Reshaping an antibody Fv against a Klebsiella AraC family regulator

The surface covered by this antibody combined β-strand residues with a largely hydrophobic helical stretch and its adjoining loop, on an AraC family transcriptional regulator from Klebsiella. None of these binders was made or assayed; all structures and outcomes are predictions.

Target: MEQHAGDFSVTVRDVRQLTQTESDLLTLLWVLEGSVNLAVAEGASQPLAADGLAIVNRNRRWSLRSAGANAVMILTLSASWLARLDNAFFAVDYQITPRTRDADDGLRRLMRQLLVSGLVNHPGHYRLEANRWLSEIALLLATRFSQPIASTPRRDTEKMEPENSQRGGADRG

Starting Fv: VH: QVQLKQSDAELVKPGASVKISCKASGYGFTTSLYHWVKQKPEQGLDWIGYIYPLLGITKYNEKFKDKVTLTADKSSSTASMHLNSLTSEDSAVYFCKRQLGNLEYWGQGTTLTVSS VL: DILMTQSHKFMSTSVGDRVSITCKASQDIYNYLAWYQQKPGRSPKVLIYSASNRYTGVPDRFTGSGSGTDFTLTISNVQSEDLTDYFCQQSFDYPYTFGVGTKLELK

The two are predicted to dock like this:
């Protein structure tokens, strides 16, 4: 299923291989059934199990792969729309972390409401309902999922011992 | 090629219940909408409702809300419609329709005859 | 409930003719309208979705037009296999509703 209004897109897909180039879209991924593997930019492939939730910030390549049957909700939010709601929205990045665990279900519930709204083809009512849920999603992202922009994987330098890990997702200053 | 296979015609007594099934083949069972439609020769087509198996969501035409229950079984890729308290007014051909985006696939129809 | 009215239950035509079947909604349904063909004893077959988009595999002699409340299915160069029943259906608001149908017959 796909909904598009220029400001956002909702798609549910059974993914085998999907690659997305860099764009100014904020992407939310929710694995509704099965599992997939997500790779963001040059990072390592990470598994997303059933009910798994991920955020891909703007201007990152990303890909999904799976060998089995699955269903992934893909929600994209345009930068122009989000900036009109909150002109500082993109002063930060967004991420699922252990500290967001108590908000993760809230995000899933809002995304579910948005998906359910798209099952009915009522242009006027759909756009009103979708804007309600998108605004609540944006508020939840801003208040519970925000992180400083990871423009450079910061290692302060230096740990006593490097971990062989990449800069993406390591410590920062 | 996507196919929908409906269960065989039924002849039943008033007051009984019946289940009409619709088995889907191919990918995307849970990500498709399964609509049900009633057709009587003189009254045309009535939309009964749909089920979306991925989220377990159903929507019913209020006209059928107390008559019909829609279910889906992911393991057998089967959508089913349960009709209760049958009367002669329930005699009709019933169709399931699988909707995936703009794509539609119709079952062959199941004739239900309720006769005393 | 949105009432879908097909004003002609029967229409007569000849092979090779151009015929137009009409459908009127009791309220604005924008372009949320589909046209179906149904042969006796068979399930419906979608011809047009979203008022004007031809479904995959449907011959180009079938054309849907209109928006709002007034919709038309036009069959150019009618073929003998086209002499059957045609229904419109709205999917704008619940419950989804159908027109009663128009039977196209040989003159």

Numbering is sequential along each chain, not by an antibody scheme. Binder residues are marked heavy or light; all others belong to the target.

1. Light Tyr32→Ser shrank a CDR-L1 residue that lay against Asn121 and Pro123. Once it was introduced, the predicted interaction weakened. No reliable pose emerged, but serine was probably too short to replace a ring resting on proline.

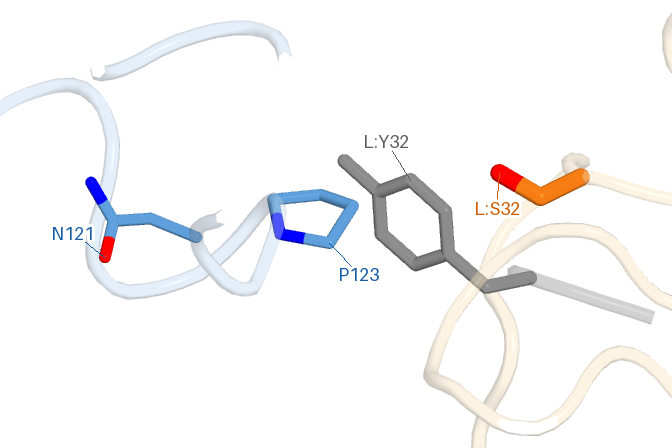
Light Tyr32→Ser near Asn121 and Pro123, with the old side chain gray, the new one orange and target residues blue. Each close-up shows one of several predicted models, with close polar atoms joined by dashes; the text goes by what most predictions agree on, which may be fewer bonds.

2. Heavy Leu54→Met altered a CDR-H2 residue nestled against Leu32, Glu33 and Ala71. The variant lost predicted affinity and could not be placed with confidence. Methionine is also hydrophobic, so leucine's branched shape may have mattered.

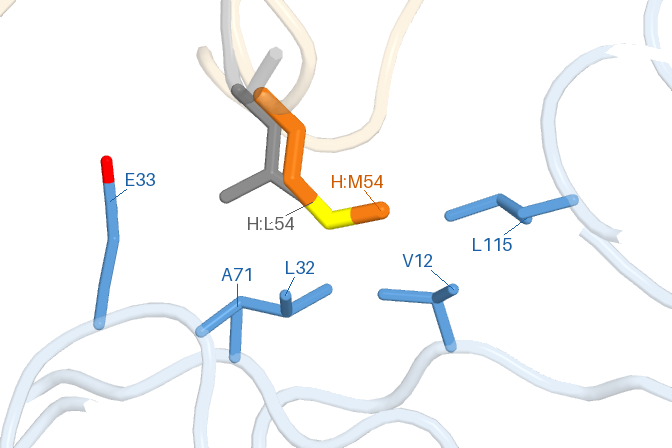
Heavy Leu54→Met, overlaid on the earlier pose, near Leu32, Glu33 and Ala71.

3. Heavy Leu54→Gly removed that same side chain from Leu32, Glu33 and Ala71. This variant was expected to lose affinity. Its placement was uncertain; presumably glycine gave up the packing and loosened the loop.

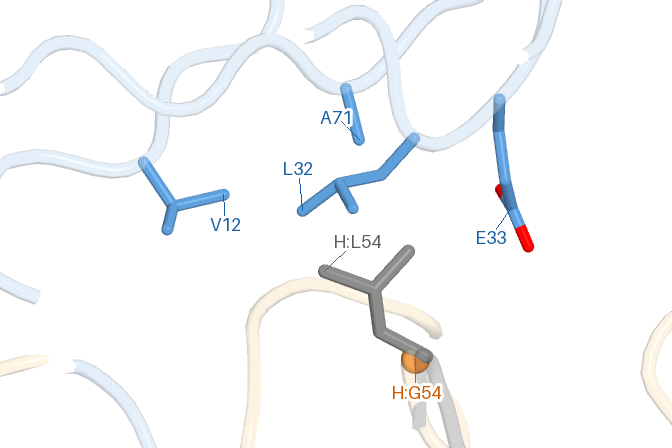
Heavy Leu54→Gly, overlaid on the earlier pose, near Leu32, Glu33 and Ala71.

4. Heavy Thr31→Val modified CDR-H1 where it met Val12 and Ala71. Computed affinity rose, and this became the working design. Valine kept both contacts, although light Asp93 lost its hydrogen bond to His122. Trading a hydroxyl for a methyl likely suited these two nonpolar neighbors without adding much bulk.

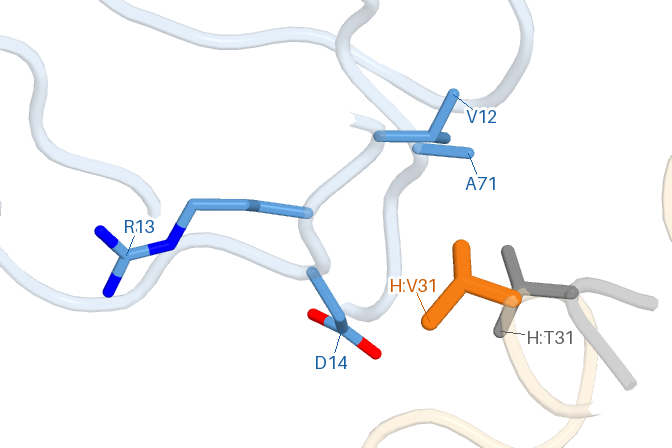
Heavy Thr31→Val with Val12, Arg13, Asp14 and Ala71.

5. Heavy Gly28→Leu came with light Tyr32→Phe, Phe92→Asn and Asp93→Trp. The glycine backbone had hydrogen-bonded to Asp14, both rings had touched Pro123, and His122 had met the phenylalanine and, faintly, the aspartate. Versus the working design, the variant was predicted to bind far worse. With no dependable pose, the loss could not be traced to one change.

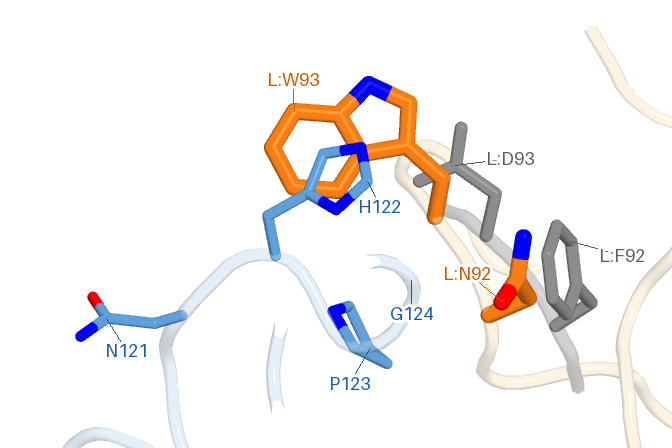
Light Phe92→Asn and Asp93→Trp near His122 and Pro123.

6. Heavy Leu100→Phe enlarged a CDR-H3 residue that had no lasting target contact. With it in place, the modelled interaction strengthened, and the change was kept. The ring brushed Met1, Glu2, Thr11, Val12 and Arg13, while heavy Val31 gained packing against Arg13. It may have filled spare room beside the strands.

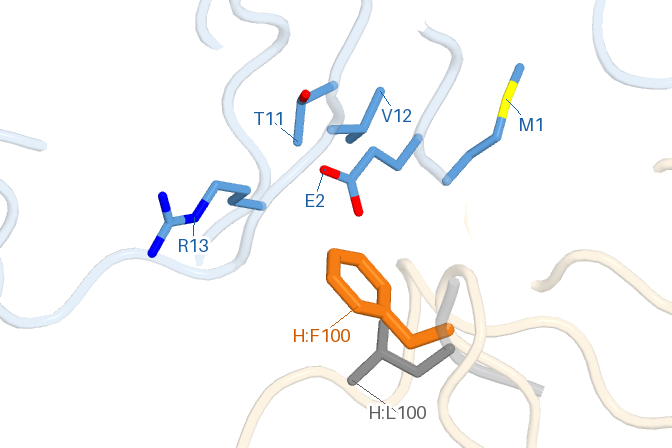
Heavy Leu100→Phe with Met1, Glu2, Thr11, Val12 and Arg13.

7. Heavy Gly28→Asn, Leu54→Arg, Leu55→Phe and Phe100→Tyr were combined. The old residues had, respectively, bonded to Asp14, covered the Leu32 patch, touched Leu115 and grazed the area around Val12. The variant lost much of its predicted affinity and had no trustworthy pose. Putting a charge against Leu32 and Ala71 was one possible cause, even with Glu33 nearby.

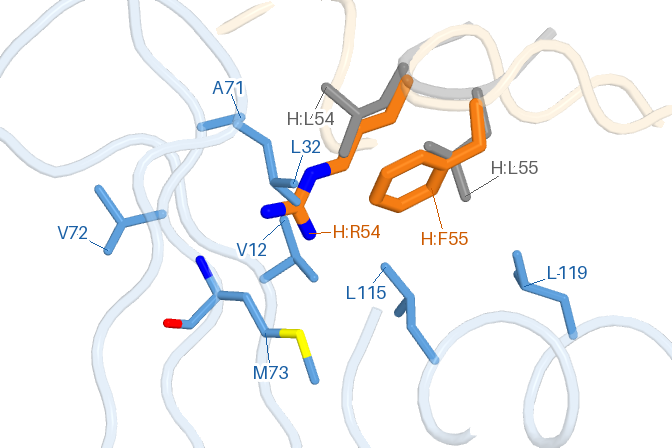
Heavy Leu54→Arg and Leu55→Phe, overlaid on the earlier pose, near Leu32, Ala71 and Leu115.

8. Heavy Tyr27→Phe, Gly28→Glu, Leu54→Tyr and Ile57→Leu replaced the partners of Arg16, Asp14, the Leu32 patch and Val116, in that order. Affinity was expected to drop steeply. The pose was unresolved, so repulsion between glutamate and Asp14, or crowding by the new tyrosine, remained guesses.

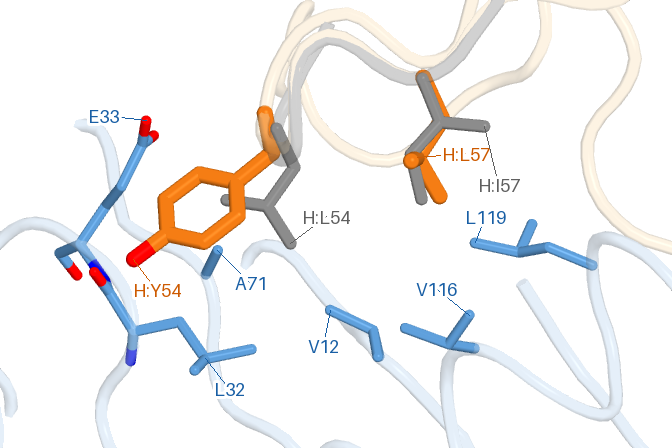
Heavy Leu54→Tyr and Ile57→Leu, overlaid on the earlier pose, near Leu32, Glu33 and Val116.

9. Heavy Thr30→Ile and Tyr52→Phe joined light Tyr32→Ala and Phe92→Tyr. The threonine had hydrogen-bonded to Glu33, heavy Tyr52 had touched Met1 and Leu119, and both light rings had met Pro123. Computed affinity fell. In a shifted pose, heavy Ile30 lay against Glu33 and Ala71, heavy Phe52 kept only Leu119, and light Tyr92 met His122 and Gly124, while light Ala32 fell out of contact. Losing the hydrogen bond and the proline packing could both have contributed.

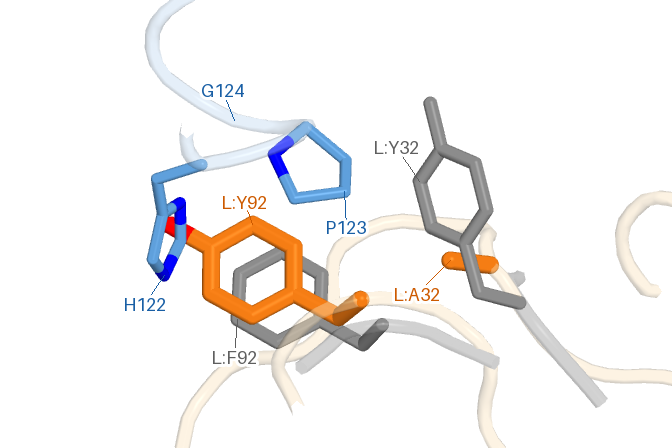
Light Phe92→Tyr and Tyr32→Ala with His122, Pro123 and Gly124.

10. Heavy Tyr52→Phe accompanied light Tyr30→His, Tyr32→Ser and Phe92→Tyr. Light Tyr30 had made no stable contact, the other light rings had touched Pro123, and heavy Tyr52 had met Met1 and Leu119. Against the working design, predicted binding was far worse. Heavy Phe52 kept both partners and light Tyr92 met His122, but light His30 and Ser32 held nothing. Uncovering Pro123 was again a plausible cost.

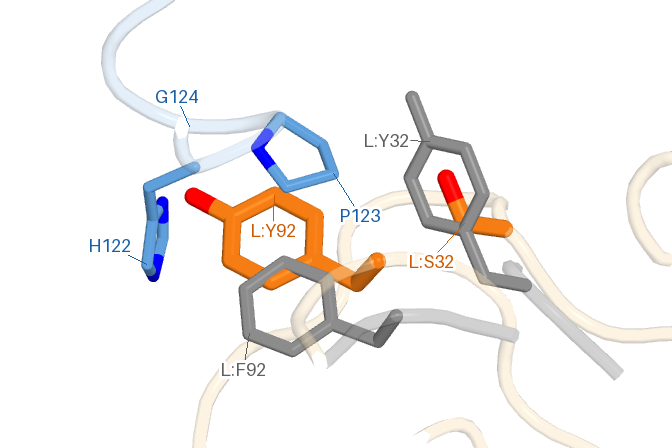
Light Phe92→Tyr and Tyr32→Ser with His122, Pro123 and Gly124.

11. Heavy Tyr27→Met, Leu33→Pro, Leu54→Trp and Phe100→Tyr changed residues that had, respectively, leaned on Arg16, grazed Leu119, covered the Leu32 patch and brushed the Val12 area. Together they weakened the predicted interaction. The binder moved, with tryptophan reaching Trp30, Leu32, Met73, Arg112 and Leu115. Methionine met Asp14, proline made no lasting contact, and tyrosine touched Arg13 and bonded to the Asp14 backbone. Glu33 gained hydrogen bonds from the CDR-H1 backbone but lost its salt bridge to heavy Lys74. The new contacts apparently did not repay those given up.

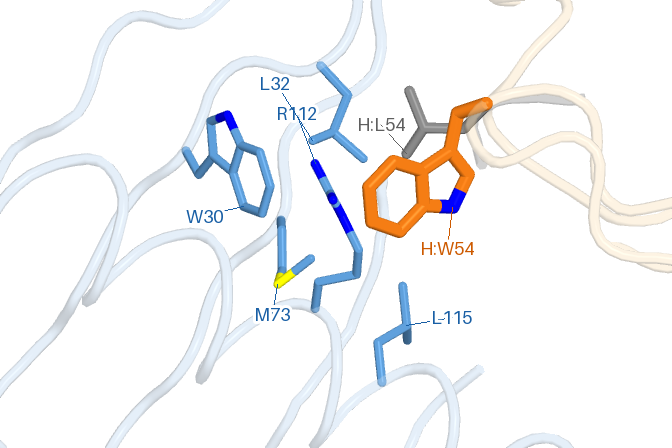
Heavy Leu54→Trp, with the old binder overlaid on the new pose, near Trp30, Leu32, Met73, Arg112 and Leu115.

12. Heavy Tyr27→Phe, Thr30→Ser and Leu33→Ser came with light Tyr94→Gln. In order, the originals had touched Arg16, bonded to Glu33, skimmed Leu119 and bonded to the Leu119 backbone. The variant lost modelled affinity. Heavy Ser30 kept its hydrogen bond and heavy Lys59 picked up Val120, but heavy Phe27 merely grazed Asp14, and heavy Ser33 and light Gln94 were disengaged. The missing Arg16 and Leu119 contacts may explain the decline.

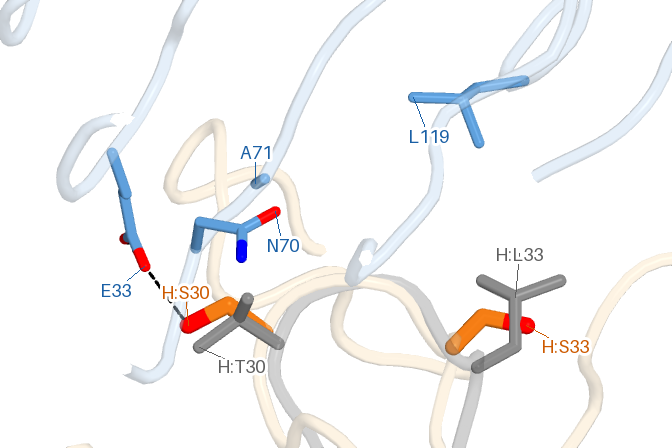
Heavy Thr30→Ser and Leu33→Ser with Glu33, Ala71 and Leu119.

13. Heavy Leu103→Phe altered a CDR-H3 residue with no regular target partner. The variant was expected to keep roughly the same affinity and was not carried forward. Although the pose moved, the ring found no partner either, which probably explains the small effect.

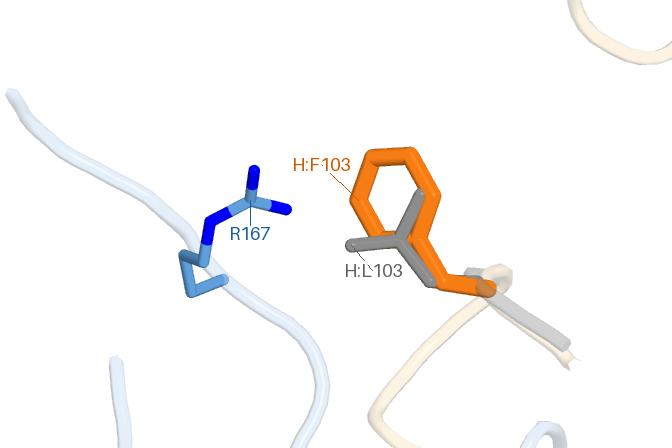
Heavy Leu103→Phe with Arg167.

14. Heavy Thr30→Tyr replaced a side chain that both touched and hydrogen-bonded to Glu33. Predicted affinity fell sharply, and no convincing pose was found. Tyrosine carries its hydroxyl much farther from the backbone, so it likely could not preserve that close fit.

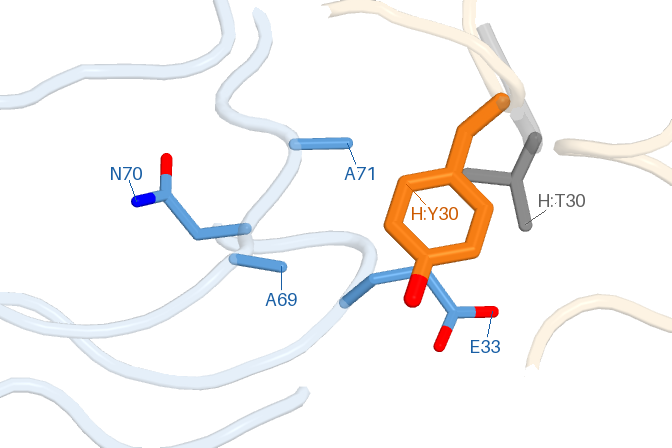
Heavy Thr30→Tyr with Glu33, Ala69, Asn70 and Ala71.

15. Heavy Gln99→Ser joined light Tyr32→Phe, Ser91→Gly and Phe92→Tyr. Only the two rings had made steady contact, both with Pro123. The variant was predicted to bind better than the working design and replaced it. The pose shifted, with light Phe32 still on Pro123 and light Tyr92 on His122; the other two positions stayed out of contact. The smaller residues may have let the loops settle, but no change was isolated, and both ring changes had also appeared in losing combinations.

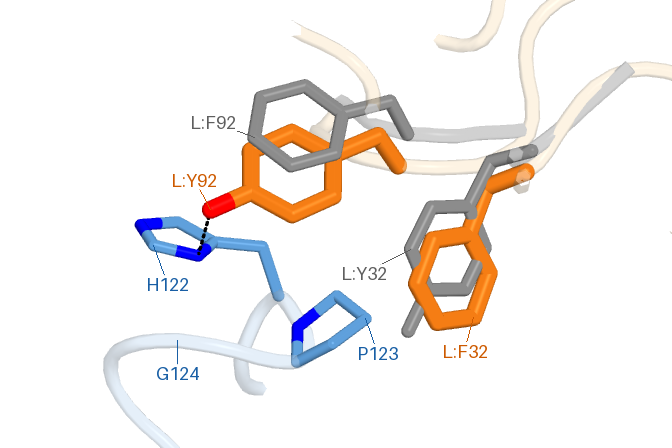
Light Phe92→Tyr and Tyr32→Phe with His122, Pro123 and Gly124.

16. Heavy Ile57→Trp enlarged the CDR-H2 residue resting on Val116. Once it was made, the computed interaction weakened greatly. Tryptophan reached Trp30, Arg112, Leu115 and Val116, but the binder shifted and heavy Leu55 lost Leu115. The bulky ring seemed to gain its contacts at the expense of the surrounding fit.

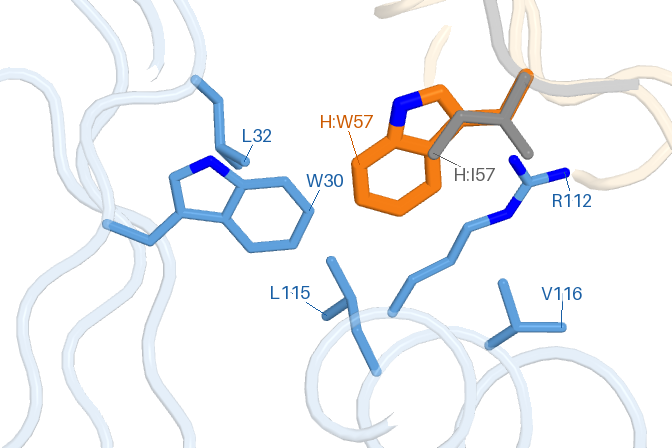
Heavy Ile57→Trp, with the old binder overlaid on the new pose, near Trp30, Arg112, Leu115 and Val116.

17. Light Tyr92→Gly removed the CDR-L3 ring lying against His122. The variant lost predicted affinity. Glycine only skimmed His122 and Pro123, suggesting that the ring had supplied useful packing.

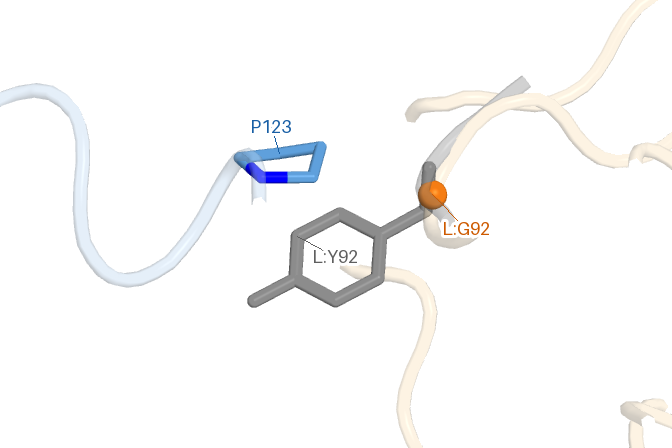
Light Tyr92→Gly, with the old binder overlaid on the new pose, near Pro123.

The best design was variant 15, predicted to bind far better than the start. It carried heavy Thr31→Val, Gln99→Ser and Leu100→Phe, with light Tyr32→Phe, Ser91→Gly and Phe92→Tyr.

Final Fv: VH: QVQLKQSDAELVKPGASVKISCKASGYGFTVSLYHWVKQKPEQGLDWIGYIYPLLGITKYNEKFKDKVTLTADKSSSTASMHLNSLTSEDSAVYFCKRSFGNLEYWGQGTTLTVSS VL: DILMTQSHKFMSTSVGDRVSITCKASQDIYNFLAWYQQKPGRSPKVLIYSASNRYTGVPDRFTGSGSGTDFTLTISNVQSEDLTDYFCQQGYDYPYTFGVGTKLELK

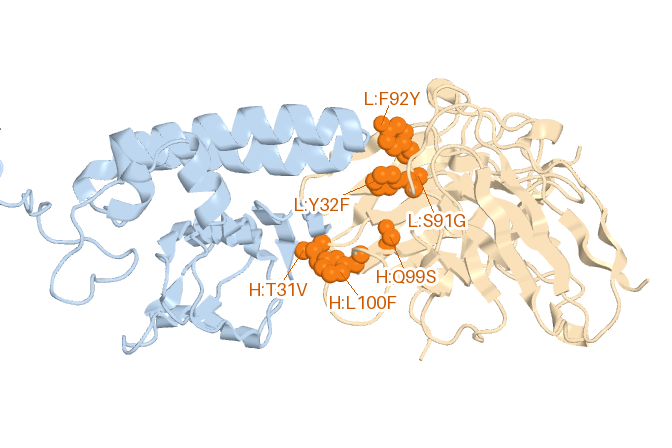
The final complex, with the target pale blue, the binder pale orange and side chains that differ from the start as orange spheres.

On the target's strands, the predictions favored fitted hydrophobic side chains: valine at heavy 31 against Val12 and Ala71, phenylalanine nearby at heavy 100, and leucine at heavy 54 against Leu32. Polar contacts bordered that patch in the best design. Glu33 took a hydrogen bond from the short heavy Thr30 and a salt bridge from framework heavy Lys74, while the heavy Gly28 backbone bonded to Asp14 and heavy Tyr27 to Arg16.

Along the helix, the favored arrangement put aliphatic heavy Leu55 and Ile57 on Leu115 and Val116. Heavy Leu33 and Tyr52 covered Leu119, whose backbone bonded to heavy Tyr50 and light Tyr94. Beyond it, the predictions preferred aromatic rings at light 32 and 92, against Pro123 and His122. They argued against stripping those rings away, replacing heavy Leu54, or putting large aromatics at heavy 30 or 57, even when the bigger side chain touched more of the target.